# Changing a minibinder against a HutD family protein

A tyrosine on one strand of the target, a HutD family protein from Crenobacter cavernae, met the starting binder in several ways: it paired through its backbone, lay against nonpolar side chains and hydrogen-bonded to a loop. All structures and outcomes here were computed rather than measured, and only experiments could confirm these predictions.

Target sequence: MEERRRQHAPGRDPPAGADLETFDYRISLANVASDGPFSFFSGVDRTLALITGERDGDGLELSFADSATHHSLTPQSAPLVFAGELAVVSRLTGGPVLDFNVMTRRARCRHRVSELRLTEALTLAHGADTFLLLAAGDACTANDGFRCETLARLDALSLAVPGVLTLTPHGPCRLFRIEILPAGA

Starting binder: MAIAEDGNWIVELLGRVPSPAGSVKFRFDSDPEAAIRSFLRALRDADLDSLSLKVRPADDARQ

That tyrosine was target Y25. The binder's first strand ran along target residues 24 to 31, and its second paired with target A156 and S158. Each step changed the parent, meaning the best design up to then, and was compared with it.

## Step 1: L to D at position 13, G to F at position 15, R to N at position 62

First-strand L13 paired with target I27 and touched F131, while G15 paired with target D24 and Y25. Loop residue R62 grazed target S39. The calculation strongly disfavored replacing them, and the parent stayed. No reliable binding arrangement emerged; a buried charge or an oversized ring may have disrupted the pairing.

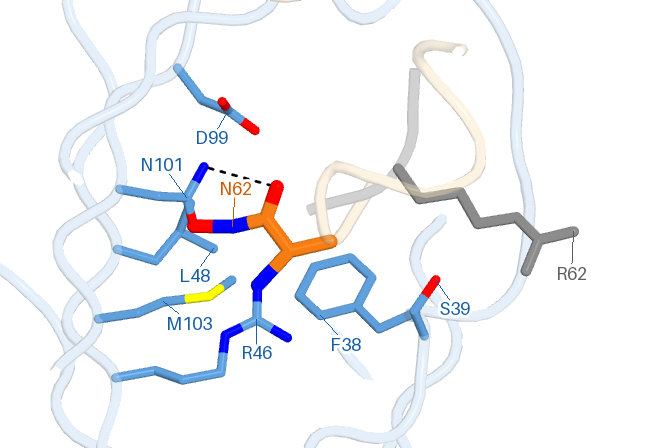
R to N at position 62, with the old side chain gray, the new one orange and target residues, including S39, D99 and N101, blue. Throughout, dashed lines are the polar contacts of just the one model drawn; only those that persist from model to model count as bonds in the text.

## Step 2: P to R at position 20, F to H at position 28, D to A at position 47

Among these binder loop residues, F28 lay against target I27 and L29, P20 brushed target A160, and D47 had no lasting contact. The predicted effect was negative. H28 kept target L29 but lost I27, perhaps because a polar ring suited this greasy patch less well.

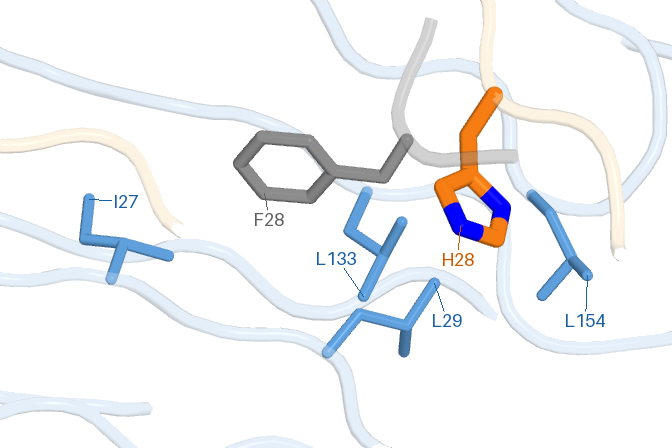
F to H at position 28, near target I27, L29 and L154.

## Step 3: L to A at position 14, F to Y at position 28, R to F at position 56

First-strand L14 covered target A18 through L20, F23 and R26. F28 touched target I27 and L29, and third-strand R56 sat near the like charge of target R26. The set was disfavored by the calculation. Y28 added a hydrogen bond to the target I27 backbone, but A14 surrendered nearly all its packing, which possibly outweighed that gain.

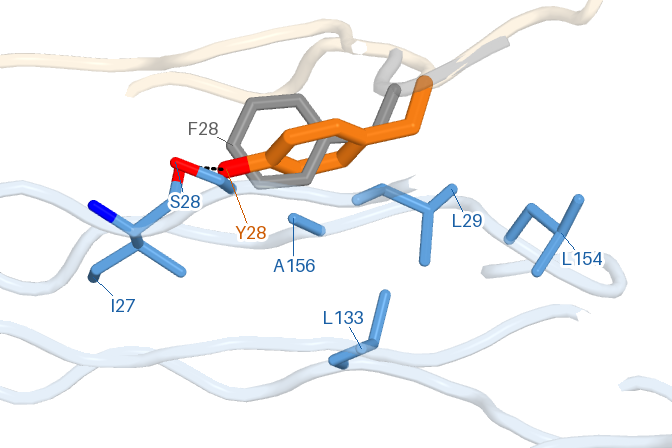
F to Y at position 28, near target I27, L29 and A156.

## Step 4: S to E at position 23, F to L at position 28, D to T at position 29

Second-strand S23 skimmed target R147, S158 and L159. F28 occupied its nonpolar patch, and D29 grazed target L154. The calculation disfavored the combination. L28 shifted onto target A156 and T29 made little contact, while E23 approached target D144, suggesting repulsion between the acids.

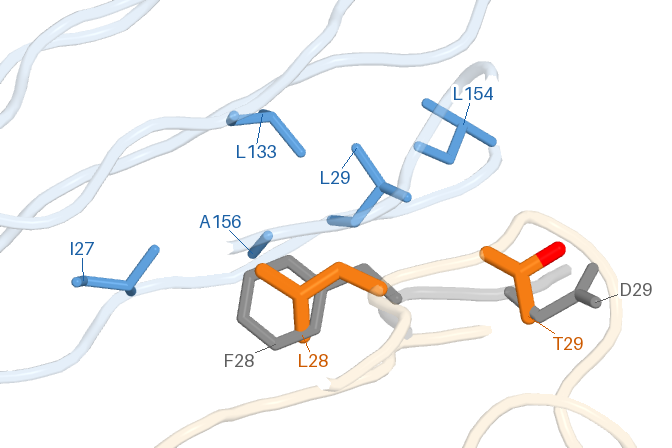
F to L at position 28 and D to T at position 29, near target L29, L154 and A156.

## Step 5: R to T at position 27, S to D at position 50, K to I at position 54

Second-strand R27 formed a salt bridge with target D155; loop residue S50 and third-strand K54 hardly reached the target. The predicted effect was neutral, and the parent was retained. T27 hydrogen-bonded to target D155 and the L154 backbone, plausibly compensating for the bridge.

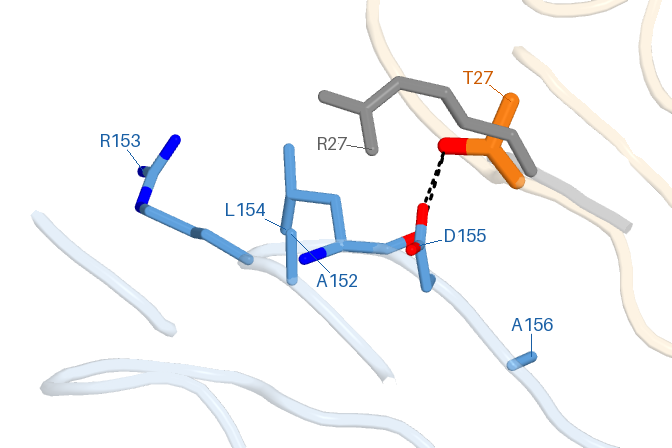
R to T at position 27, near target L154 and D155.

## Step 6: P to L at position 18

P18, in the loop joining the binder's first two strands, only brushed target D129. Its replacement had a large negative predicted effect. The binder could no longer be placed reliably. So slight a contact did not explain this, but proline's rigid ring may have shaped the loop.

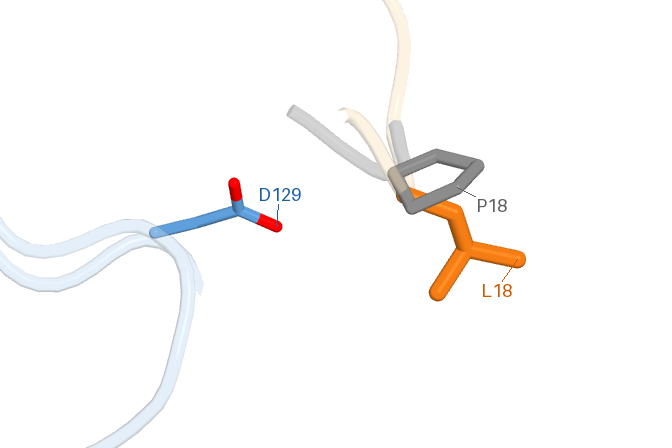
P to L at position 18, near target D129.

## Step 7: I to M at position 10, S to Q at position 23, S to W at position 52

On the binder's strands, I10 touched target S28 and A30, S23 made glancing contacts, and S52 hydrogen-bonded to the target A18 backbone. These changes were disfavored by the calculation. M10 kept the same partners, Q23 engaged target R147, L157 and L159, and W52 covered target P15, G17 and A18. Binder Q63 left target F38, but the contacts offered no clear explanation.

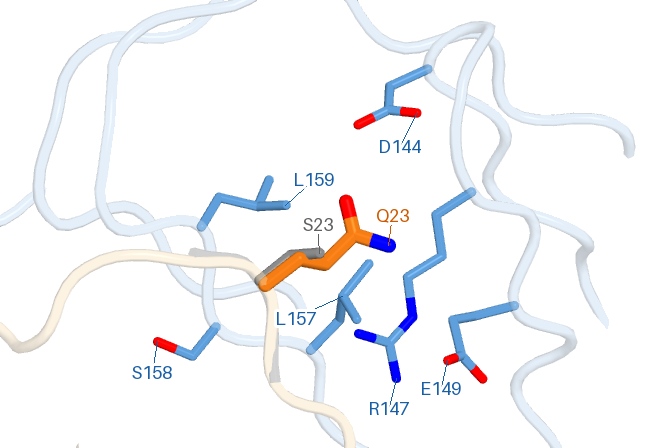
S to Q at position 23, near target R147, L157 and L159.

## Step 8: E to D at position 12, F to L at position 28, S to P at position 30

First-strand E12 formed a salt bridge with target R26. F28 touched target I27 and L29, and loop residue S30 grazed target L154. The predicted effect was positive, making this the new parent. D12 kept the bridge, L28 met target L29, L133 and A156, and P30 settled against target L29 and L98. Since L28 also appeared in the disfavored step 4, its companions probably mattered.

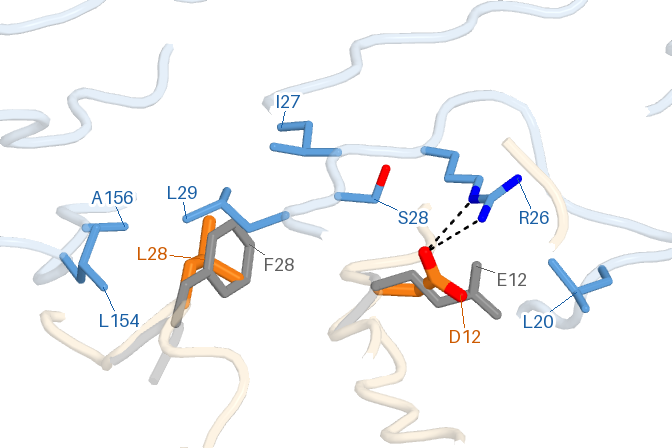
F to L at position 28 and E to D at position 12, near target R26, L29 and A156.

## Step 9: V to L at position 17, S to D at position 50, L to V at position 51

Loop residue V17 rested on target Y25 and C109, third-strand L51 also touched Y25, and S50 skimmed target A18. The calculation heavily disfavored the set. L17 reached target D129 and I180, but binder S19 lost its backbone hydrogen bond to D129, and V51 drew back from Y25. Either loss could have contributed.

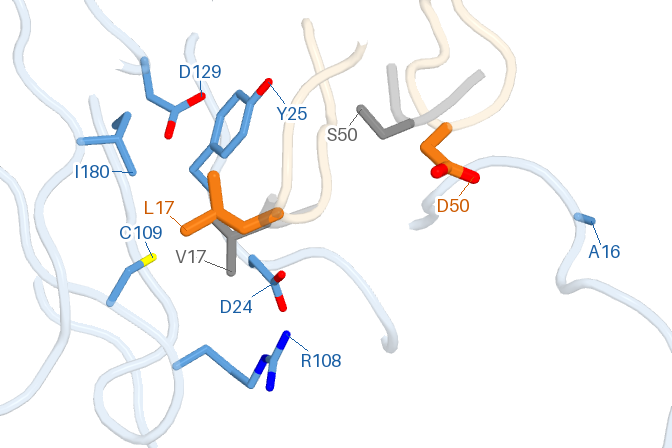
V to L at position 17 and S to D at position 50, near target Y25, C109 and D129.

## Step 10: V to R at position 17

Besides touching target Y25 and C109, V17 hydrogen-bonded through its backbone to target D24. The predicted effect was strongly negative. R17 made a salt bridge with target D129, yet binder S19 again lost its backbone bond there, hinting that this loop accommodated a longer side chain poorly.

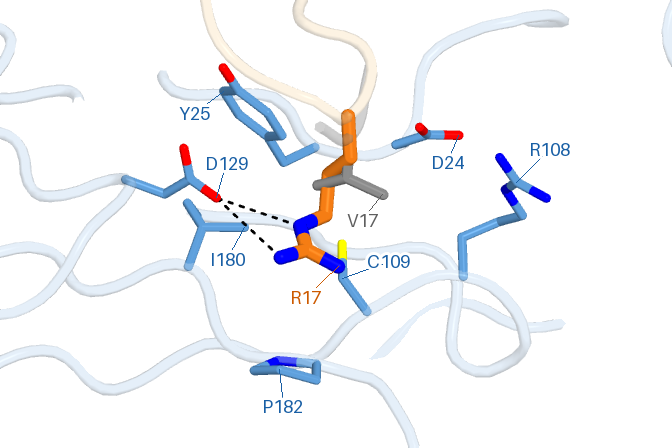
V to R at position 17, near target Y25, C109 and D129.

## Step 11: L to N at position 14, S to N at position 19, F to L at position 26

L14 lay against target A18, D19, F23 and R26. S19 hydrogen-bonded to target Y25 and D129, and second-strand F26 touched target F131 and A156. The calculation favored the changes, and all were carried forward. N14 hydrogen-bonded to target R26 and N19 to target S158, while L26 kept only its backbone pairing. The new polar bonds may have outweighed lost packing, though no change was tested alone.

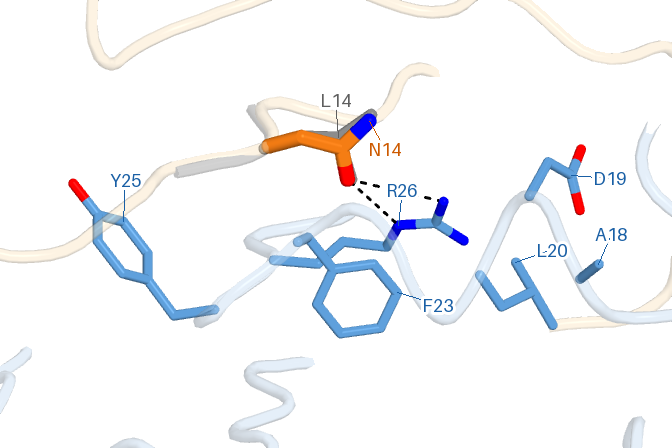
L to N at position 14, near target F23 and R26.

## Step 12: V to R at position 17

In the new parent, V17 touched target D24, Y25 and C109. This time the predicted effect was positive, and arginine was kept. R17 again formed a salt bridge with target D129 and lay along C109, I180 and P182. Binder N19 held its backbone bond to D129 where S19 had not, so the value of arginine apparently depended on the changes from step 11.

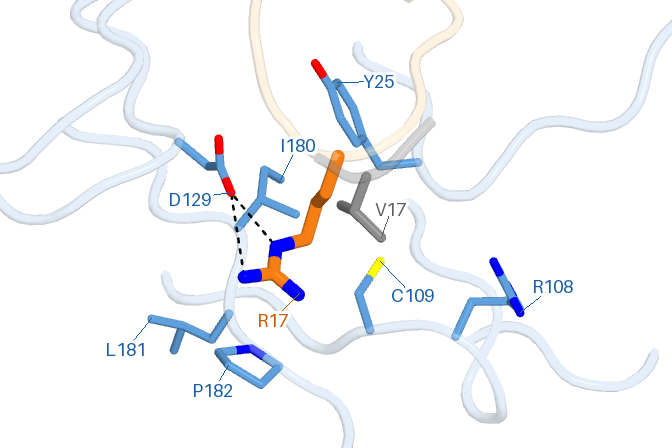
V to R at position 17, near target D129, I180 and P182.

## Step 13: I to F at position 10, L to M at position 13, N to H at position 19

I10 now only skimmed the target, L13 touched target F131, and N19 hydrogen-bonded to target Y25, D129, S158 and L159. The calculation strongly disfavored this set. F10 and M13 added packing, but H19 lacked the bonds to target D129 and L159. Its ring probably could not reproduce the fit of the amide.

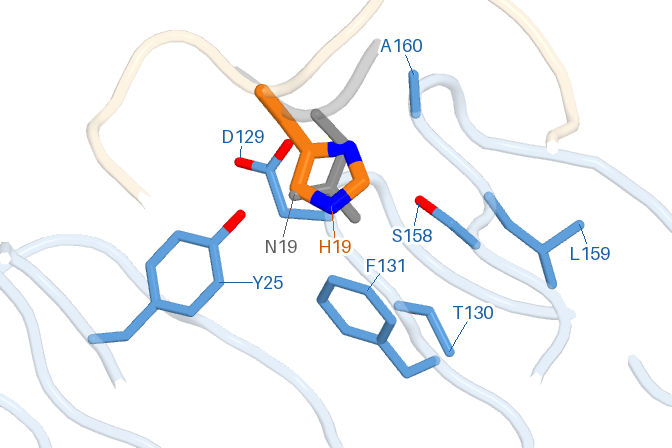
N to H at position 19, near target Y25, D129 and S158.

## Step 14: G to A at position 15

G15 paired with the backbone of target D24 and Y25. Adding a methyl group had a large negative predicted effect. A15 kept the pairing and pressed on Y25, while binder R17 lost target P182 and binder P30 lost target L29. With step 1, this suggested little room for a side chain.

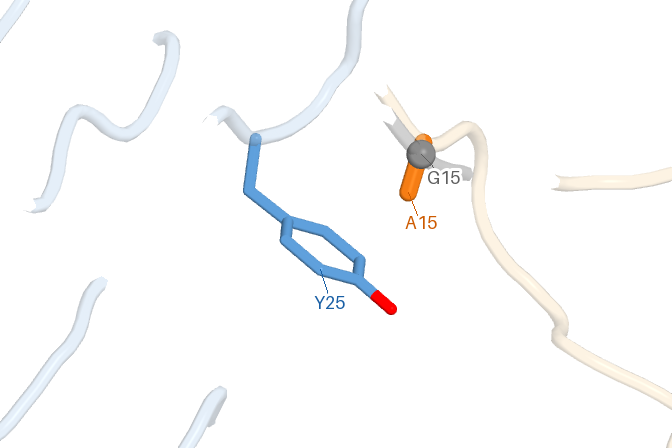
G to A at position 15, near target Y25.

## Step 15: V to F at position 24

Second-strand V24 paired with the target S158 backbone. The calculation was indifferent, so the parent stayed. F24 preserved the pairing and leaned on S158, a gain perhaps offset by contacts lost at binder R17 and N19.

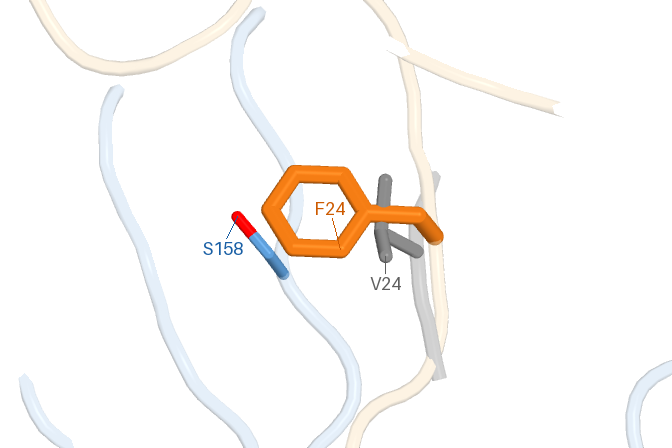
V to F at position 24, near target S158.

## Step 16: D to A at position 12

D12 formed a salt bridge with target R26 and a hydrogen bond with target S28. The predicted effect was negative. A12 still touched both, so the missing polar bonds were the likely cost.

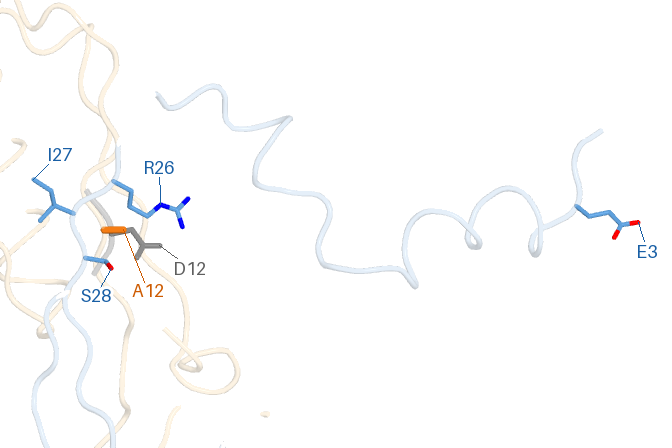
D to A at position 12, near target R26 and S28.

## Step 17: V to P at position 11, P to A at position 18, L to M at position 28

First-strand V11 paired with target L29, P18 brushed target D129, and L28 touched target L29 and A156. The set was strongly disfavored by the calculation. M28 still filled the nonpolar patch, but P11, lacking a backbone NH, lost the pairing. That loss and a looser loop at A18 were plausible causes.

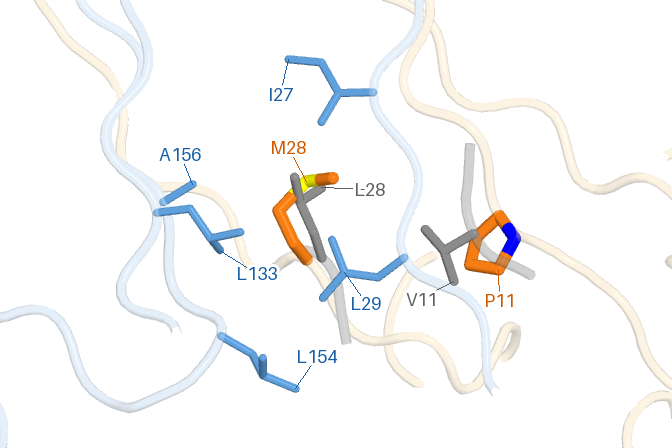
L to M at position 28 and V to P at position 11, near target I27, L29 and L133.

## The resulting design and what the target wants

The best design came from step 12 and included the changes from steps 8 and 11. The calculation favored it over the start by a wide margin.

Final binder: MAIAEDGNWIVDLNGRRPNPAGSVKLRLDPDPEAAIRSFLRALRDADLDSLSLKVRPADDARQ

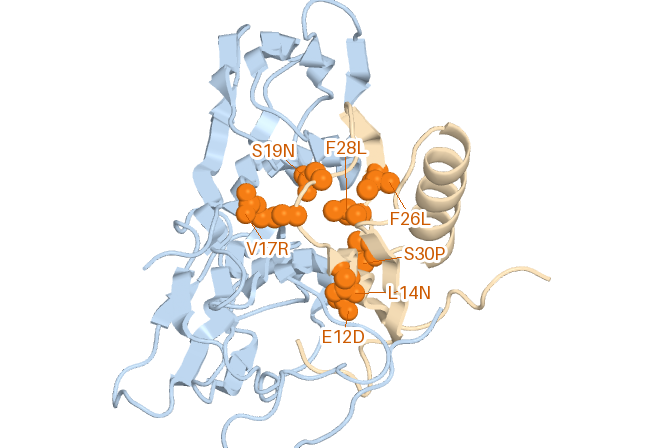
The final complex, with the target pale blue, the binder pale orange and side chains that differ from the start as orange spheres.

The predictions favored backbone pairing on both binder strands, through positions 11, 13 and 15 on the first and 24 and 26 on the second, extended by loop position 28. The preferred side chains were an acid at 12 for target R26, glycine at 15 beside target Y25, and nonpolar residues at 13, 28 and 30 for target F131, L29 and L98. In the connecting loop, they favored P18 and N19, with R17 facing target D129 only once N14, N19 and L26 were present.

They argued against removing the acid at 12, adding a side chain at 15 or replacing the proline at 18. Less certainly, because these came in groups, they also disfavored proline at 11, an acid at 13 or 23, and histidine at 19 or 28.